# Side-chain replacements in a minibinder for a phage head-tail joining protein

The target was the phage head-tail joining protein from Gemmata sp. SH-PL17.

Target sequence: MALDLSGDWALIDDPITISYESRLTENTYSAPAAVSYAQRNDVTKEDLDALSAFISKGLLQKDATVFHVWTAKLNGTVPAIKDRVTYAGEKWTVQIVGIRDRDANGPQRHRLVCSKFQG

Starting binder sequence: SNNNTVKAFEEDKKLSKEEKAKLIAKEFFKRLDKRLKKKGPSKKQRELFEELKRIILENDYYEVLFSGKPSEKRLNKLIDHFFKKIKKLA

Here is the predicted structure of the unmutated complex.
């Protein structure tokens, strides 16, 4: 027996809209798609520790961020490592994809730990 | 009785945003538990309450629900929502 959280995106108090690009090749991305009802959070210490394992030592909190995105708002996109997020004029590389609130139909939310995109 | 608790957490400068969100989440469960107890909760309703607690506190859902600007009005909206969800499923 599991709680149904699939509609909870409607509860977000300060939702943002992000631009999401799936990585297609090493150098190309999908057309950007708007993803509504996203949420941005500061990375935790645990997030920074995980990123530091494969990004440089001394990664600052300002160089990383978290985005929560809901399956209901992804229009069939499946988030993946090395995808790109744009928000407020800044680009971010998805480095860790956390699956959240999985039910019989799959993940309901993804928690994306991102680092600043390096062009 | 509880009308200023959320504001007190928000104004505490020693707390990080994550710590504030966790404290607000704990107050949410205190109030939701109290409401369920008034109605004589079934075994199923208590199981759903504990599952919601794990999801919110241990599975980072508090980041989604409680990290915006908190208010007593929003806290009550969330309590009403999850109270109805628990009662509907049981």
């Amino acid at each position: 027996m599991a709680l149904d959280l699939s509609g909870d995106w409607a509860l977000i108090d300060d939702p943002i809209t992000i631009s999401y690009e799936s990585r297609l090749t090493e150098n190309t991305y999908s057309a950007p798609a708007a993803v509504s009802y996203a949420q941005r959070n500061d990375v935790t210490k645990e997030d920074l520790d995980a990123l530091s394992a494969f990004i440089s030592k001394g990664l600052l909190q300002k160089d990383a961020t978290v985005f929560h995105v809901w399956t209901a708002k992804l229009n069939g996109t499946v988030p993946a490592i090395k995808d790109r997020v744009t928000y407020a004029g800044e680009k971010w590389t998805v480095q860790i994809v956390g699956i959240r609130d999985r039910d019989a139909n799959g993940p309901q939310r993804h928690r994306l730990v991102c680092s600043k995109f390096q062009g | 009785s509880n009308n200023n608790t959320v504001k007190a957490f928000e104004e505490d400068k020693k707390l990080s945003k994550e710590e504030k969100a966790k404290l607000i989440a704990k107050e949410f469960f205190k109030r939701l538990d109290k409401r369920l107890k008034k109605k004589g909760p079934s075994k199923k309703q208590r199981e759903l309450f504990e599952e919601l607690k794990r999801i919110i506190l241990e599975n980072d859902y508090y980041e989604v629900l409680f990290s915006g600007k908190p208010s007593e009005k929003r806290l009550n909206k969330l309590i009403d929502h999850f109270f109805k969800k628990i009662k509907k499923l049981a």

All structures and binding outcomes were computed, and none was measured.

1. The first mutant was p.Gly68Lys, at a binder loop position that only grazed target Gln39. It was expected to bind more tightly than the starting design and became the baseline, the best design so far. Lys68 packed against target Asp13, Asp14 and Gln39, hydrogen-bonded through its backbone to Asp13, and bonded to the backbone of Arg40. A long side chain probably anchored the loop where glycine could not.

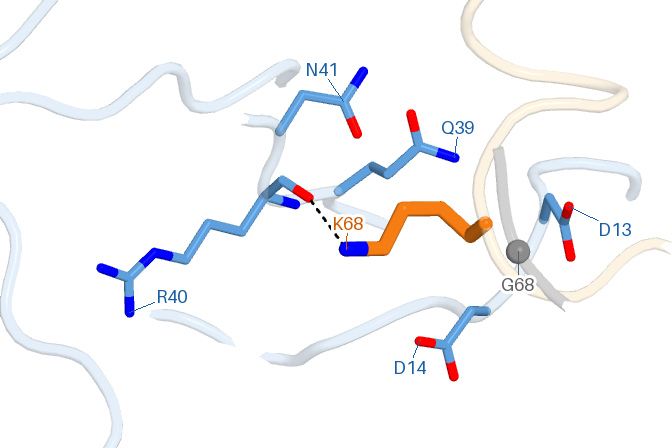
The p.Gly68Lys site near target Asp13, Asp14, Gln39 and Arg40, with the old side chain gray, the new one orange and target residues blue. These views use one predicted model apiece and draw its polar contacts as dashes; a bond that most other predictions lack is treated as absent in the text.

2. In p.Lys69Phe/p.Lys85Arg, both replaced lysines had formed salt bridges: loop residue 69 with target Asp14, and helix 5 residue 85 with target Asp8. Interaction was predicted to be disfavored, and the baseline stood. Arg85 kept its bridge but lost packing on target Leu3, while Phe69 made no lasting contact. Removing a positive charge beside acidic residues was a plausible cause, though neither replacement was tested alone.

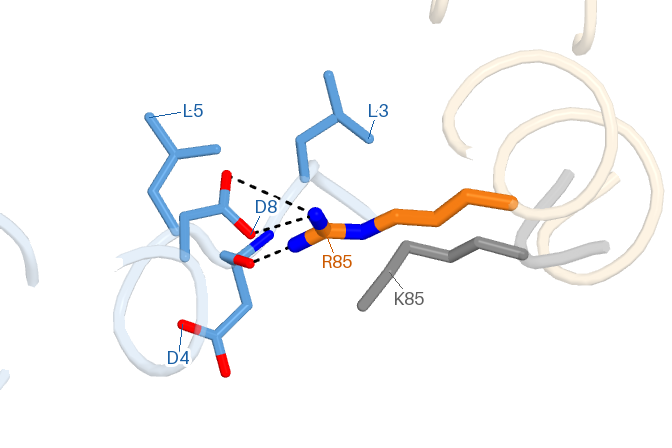
The p.Lys85Arg site beside target Leu3, Asp4, Leu5 and Asp8.

3. The replacement p.Leu65Thr altered a helix 4 residue that packed on target Leu11. The prediction was strongly unfavorable, and leucine was retained. Thr65 only brushed target Leu11 and Asp13, and binder Lys68 lost its hold on Asp13. The shorter, more polar side chain probably left Leu11 poorly covered and unsettled the adjoining loop.

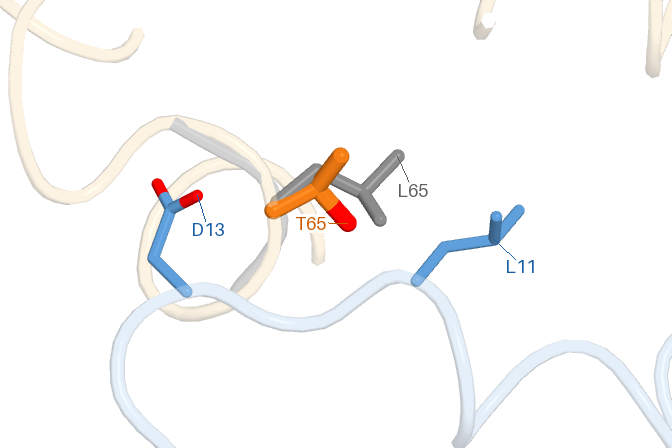
The p.Leu65Thr site beside target Leu11 and Asp13.

4. Next in helix 4, p.Phe66Val replaced a ring that had scarcely reached target Asp13. It was predicted to be detrimental to binding and was dropped. Val66 had no persistent target contact, and binder Val64 lost its backbone hydrogen bonds to target Asp13 and Gln39. Phenylalanine may have mattered indirectly, by holding this end of the helix in shape.

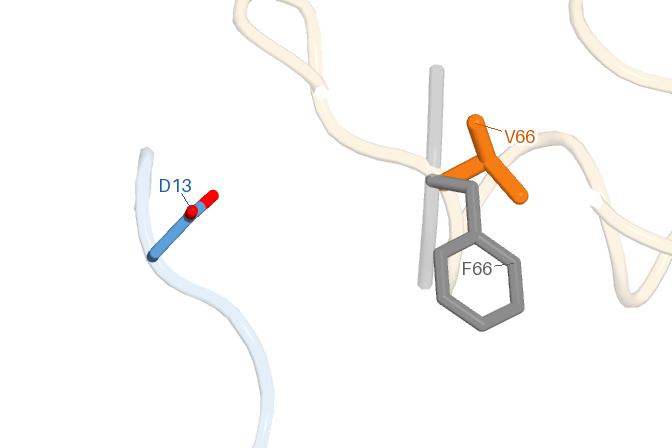
The p.Phe66Val site near target Asp13.

5. The mutant p.Lys17Gln/p.Leu48Ala changed a helix 2 lysine paired with target Asp42 and a helix 3 leucine resting on target Leu3. Its modelled binding was judged better, and it became the baseline. Gln17 packed on target Asn41 and Asp42 and hydrogen-bonded to the Asp42 backbone, while binder Glu18 gained contact with target Thr44. Ala48 still reached Leu3. Helix 2 may have seated more closely, but the gain could not be assigned to either replacement.

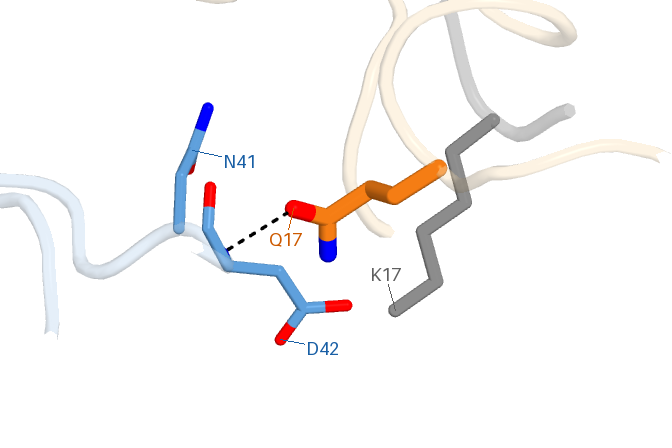
The p.Lys17Gln site beside target Asn41 and Asp42.

6. In helix 5, p.Arg74Tyr replaced an arginine that bonded to the backbone of target Leu11 and formed a salt bridge with target Asp13. The mutant was expected to bind less tightly, so arginine stayed. Tyr74 preserved the hydrogen bond and the packing on Asp13, but could not supply the bridge. The charge itself therefore appeared useful.

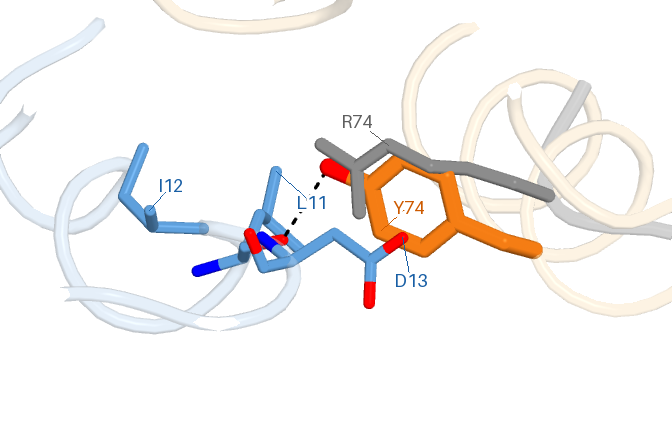
The p.Arg74Tyr site beside target Leu11, Ile12 and Asp13.

7. The pair p.Tyr61Lys/p.Lys68Ala removed a helix 4 ring lying against target Trp70 and shortened the loop lysine spanning target Asp13, Asp14, Gln39 and Arg40. Interaction was predicted to be disfavored, leaving the baseline unchanged. Lys61 made only glancing contact with target Trp70, Pro107 and Arg109. Ala68 kept most of the lysine's contacts, but not the bond to the Arg40 backbone. Losing either that bond or the aromatic packing could have been responsible.

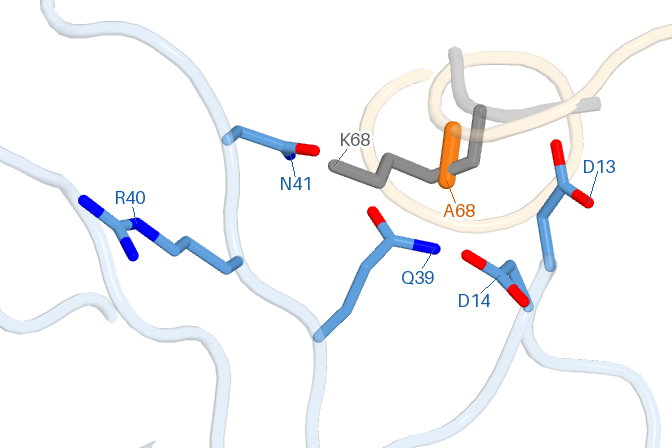
The p.Lys68Ala site near target Asp13, Asp14, Gln39 and Arg40.

8. In p.Asn59Val/p.Tyr61His, the same tyrosine on target Trp70 was replaced along with a helix 3 asparagine whose backbone bonded to target Arg109. The prediction showed essentially no effect, and neither replacement was kept. His61 still packed on Trp70 and hydrogen-bonded to Arg109, while Val59 rested on target Asp101. The backbone bond to Arg109 shifted to binder Asp60. A smaller ring seemed adequate in this combination.

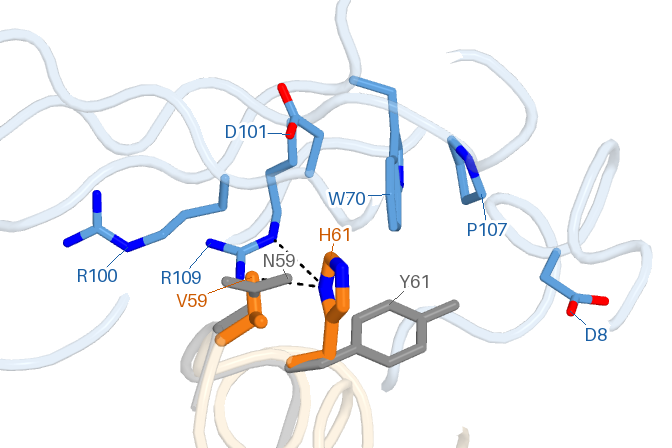
The p.Asn59Val/p.Tyr61His sites near target Trp70, Asp101 and Arg109.

9. The replacement p.Phe82Leu changed a helix 5 residue that packed on target Leu5 and Leu11. It was predicted to be neutral for binding, and the baseline stood. Leu82 only skimmed target Leu5 and Asp8. The contacts did not explain this tolerance, although the position did remain hydrophobic.

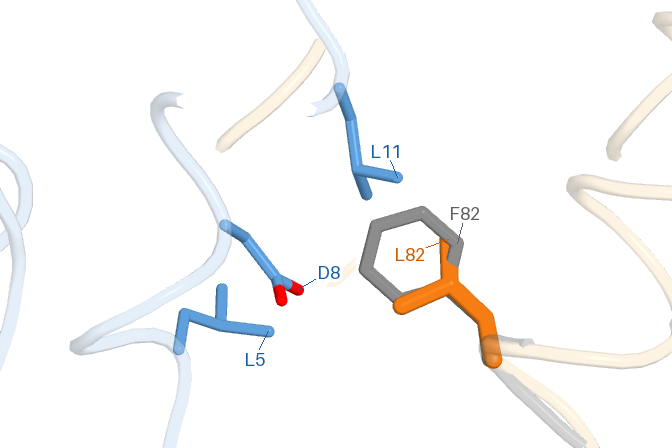
The p.Phe82Leu site near target Leu5, Asp8 and Leu11.

10. The mutant p.Glu63Gln/p.Leu89Ala altered a helix 4 glutamate that engaged target Gln39 and His68 and formed a salt bridge with Arg111, plus a terminal leucine that grazed target Leu3. Its computed binding was judged worse, and it was set aside. Gln63 made only a hydrogen bond to Arg111, and Ala89 remained peripheral. The lost charge and His68 contacts were the likelier cause, though the pairing left this uncertain.

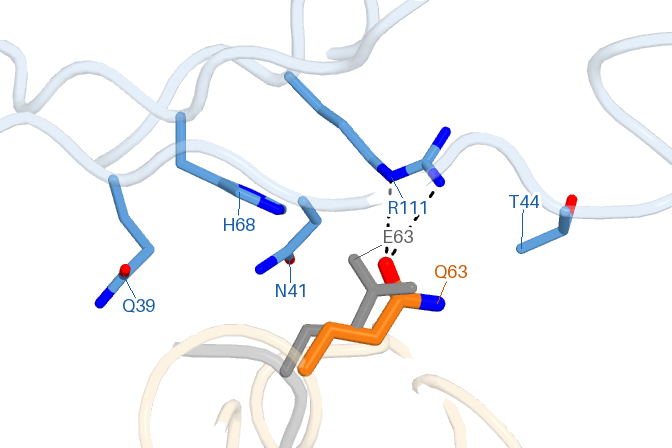
The p.Glu63Gln site near target Gln39, His68 and Arg111.

11. The replacement p.Val64Ser concerned a helix 4 valine nestled among target Ile12, His68, Trp70 and Arg109, with backbone bonds to Asp13 and Gln39. The binder was expected to bind far less tightly, and valine was retained. Ser64 hydrogen-bonded to Gln39 but lost the packing and the bond to Asp13. A small hydroxyl-bearing side chain apparently could not substitute for nonpolar bulk in this pocket.

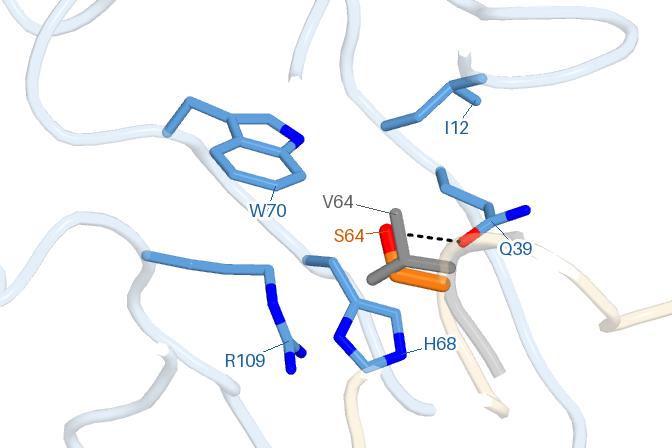
The p.Val64Ser site among target Ile12, Gln39, His68, Trp70 and Arg109.

12. In the loop before helix 4, p.Asp60Gln replaced an aspartate with salt bridges to target Arg100, Arg109 and Arg111. Interaction was predicted to be about unaffected, and the baseline stayed. Gln60 hydrogen-bonded to Arg100 and, through its backbone, to Arg109. These bonds may have compensated for the bridges, since exposed ion pairs often contribute little net energy in water.

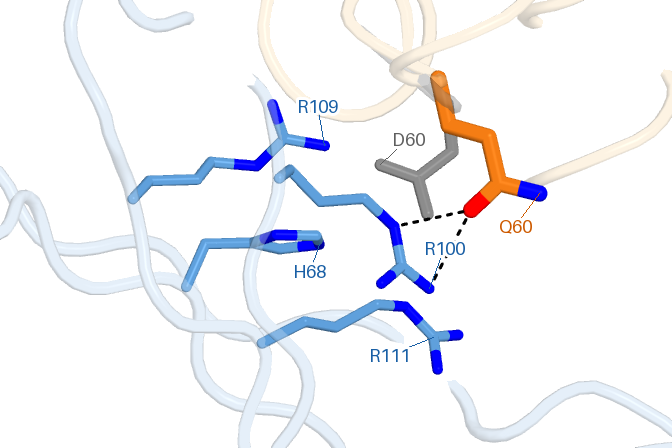
The p.Asp60Gln site beside target Arg100, Arg109 and Arg111.

13. The mutant p.Glu63Ile changed only the glutamate that contacted target Gln39, His68 and Arg111. The prediction was unfavorable, and glutamate was kept. Ile63 gave up those contacts and packed on target Asn41, while binder Lys68 lost packing on target Asp13 and Gln39. Together with the earlier glutamine mutant, this suggested a preference for a carboxylate facing His68 and Arg111.

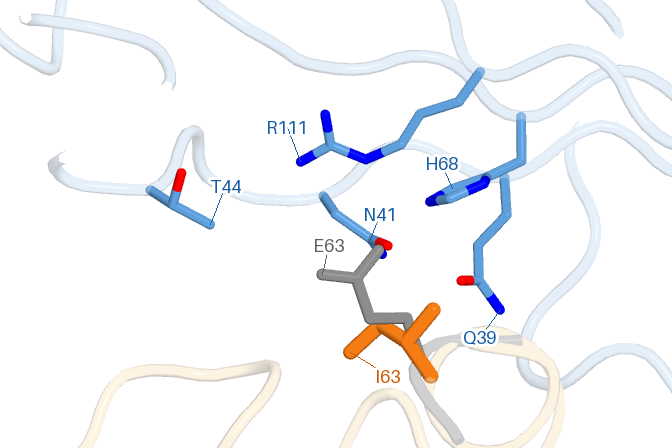
The p.Glu63Ile site near target Asn41, His68 and Arg111.

14. The pair p.Gln17Asn/p.Glu18Asp shortened the helix 2 side chains touching target Asn41, Asp42 and Thr44, without changing their functional groups. It was predicted to be detrimental to binding and was not carried forward. Asn17 hydrogen-bonded to Asp42 but no longer packed, and Asp18 lost steady contact with the target. Reach probably mattered at one or both positions.

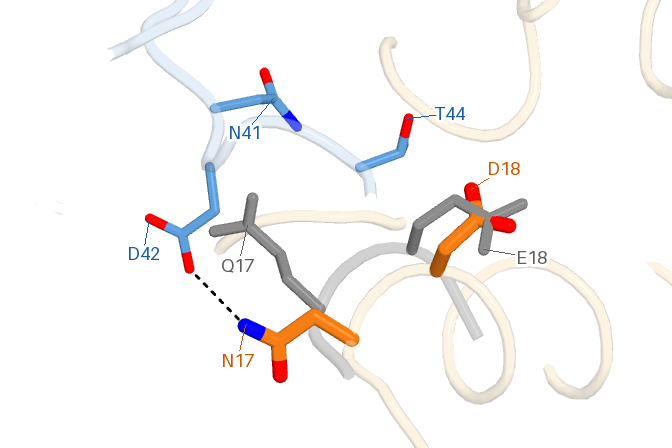
The p.Gln17Asn/p.Glu18Asp sites beside target Asn41, Asp42 and Thr44.

15. The replacement p.Tyr61Trp enlarged the helix 4 ring that packed on target Trp70. Its modelled binding was judged better, and it became the baseline. Trp61 kept that contact, added packing on target Asp8, Asp101 and Pro107, and hydrogen-bonded to Asp101. The indole probably filled the site more completely while offering a hydrogen-bond donor at its rim.

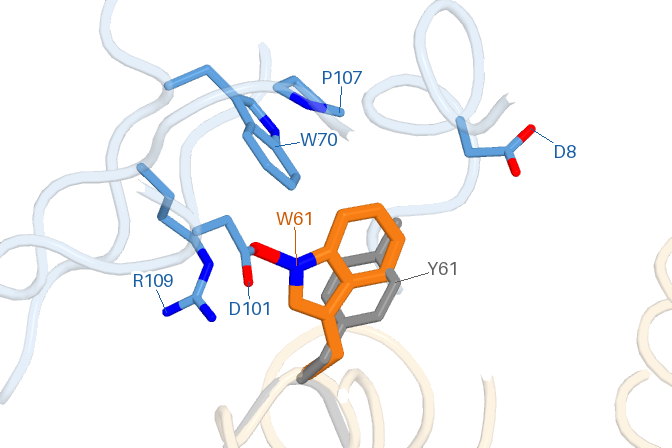
The p.Tyr61Trp site among target Asp8, Trp70, Asp101 and Pro107.

16. The mutant p.Gln17Ile/p.Trp61Arg replaced the glutamine on target Asn41 and Asp42 and the tryptophan lying against target Asp8, Trp70, Asp101 and Pro107. It was expected to bind far less tightly, and the baseline stood. Ile17 hardly reached Asp42, and binder Glu18 lost target Thr44. Arg61 formed a salt bridge with Asp101 but none of the ring's packing. The bridge apparently could not offset these losses, whose separate costs were unknown.

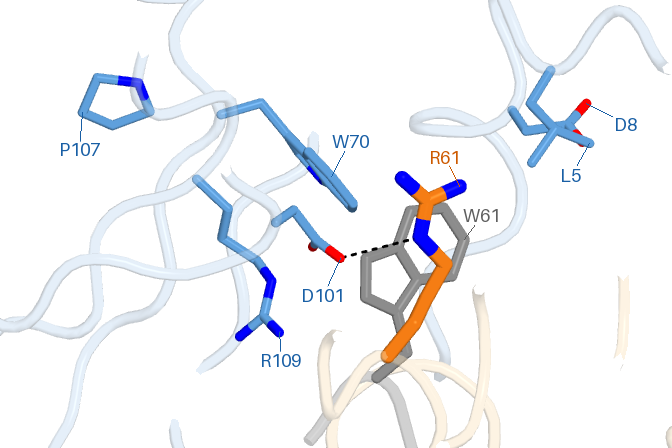
The p.Trp61Arg site near target Asp8, Trp70, Asp101 and Pro107.

The best design overall carried p.Lys17Gln/p.Leu48Ala/p.Tyr61Trp/p.Gly68Lys. It was predicted to bind far better than the starting design, with a confidently modelled interface.

Final binder sequence: SNNNTVKAFEEDKKLSQEEKAKLIAKEFFKRLDKRLKKKGPSKKQREAFEELKRIILENDWYEVLFSKKPSEKRLNKLIDHFFKKIKKLA

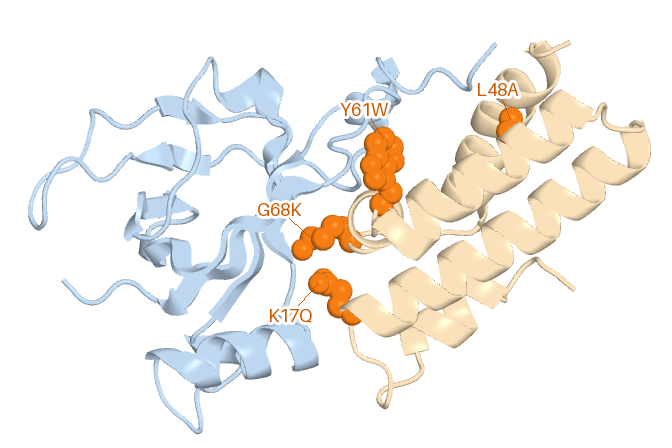
The final complex, with the target pale blue, the binder pale orange and the side chains that differ from the start shown as orange spheres.

The predictions favored a binder anchored by nonpolar packing from helix 4: valine at position 64 among target Ile12, His68, Trp70 and Arg109, leucine at 65 on target Leu11, and a large aromatic at 61, best of all tryptophan, against target Trp70 and Pro107. Phenylalanine at 66 was preferred to valine despite little direct contact.

Around this core, the predictions favored complementary polar groups. Binder Lys68 and Arg74 suited the target's acidic Asp13 and Asp14, as probably did Lys69, and binder Glu63 suited target His68 and Arg111. On less direct evidence, binder Gln17 and Glu18 supplied the reach needed for target Asn41, Asp42 and Thr44. Binder positions 60 and 82 tolerated glutamine and leucine, respectively.

Above all, the predictions argued against small polar residues at binder positions 64 and 65. They also argued against removing the charge at 63 or 74 and, from paired replacements only, against trading the ring at 61 for a flexible cation or shortening the side chains at 17 and 18.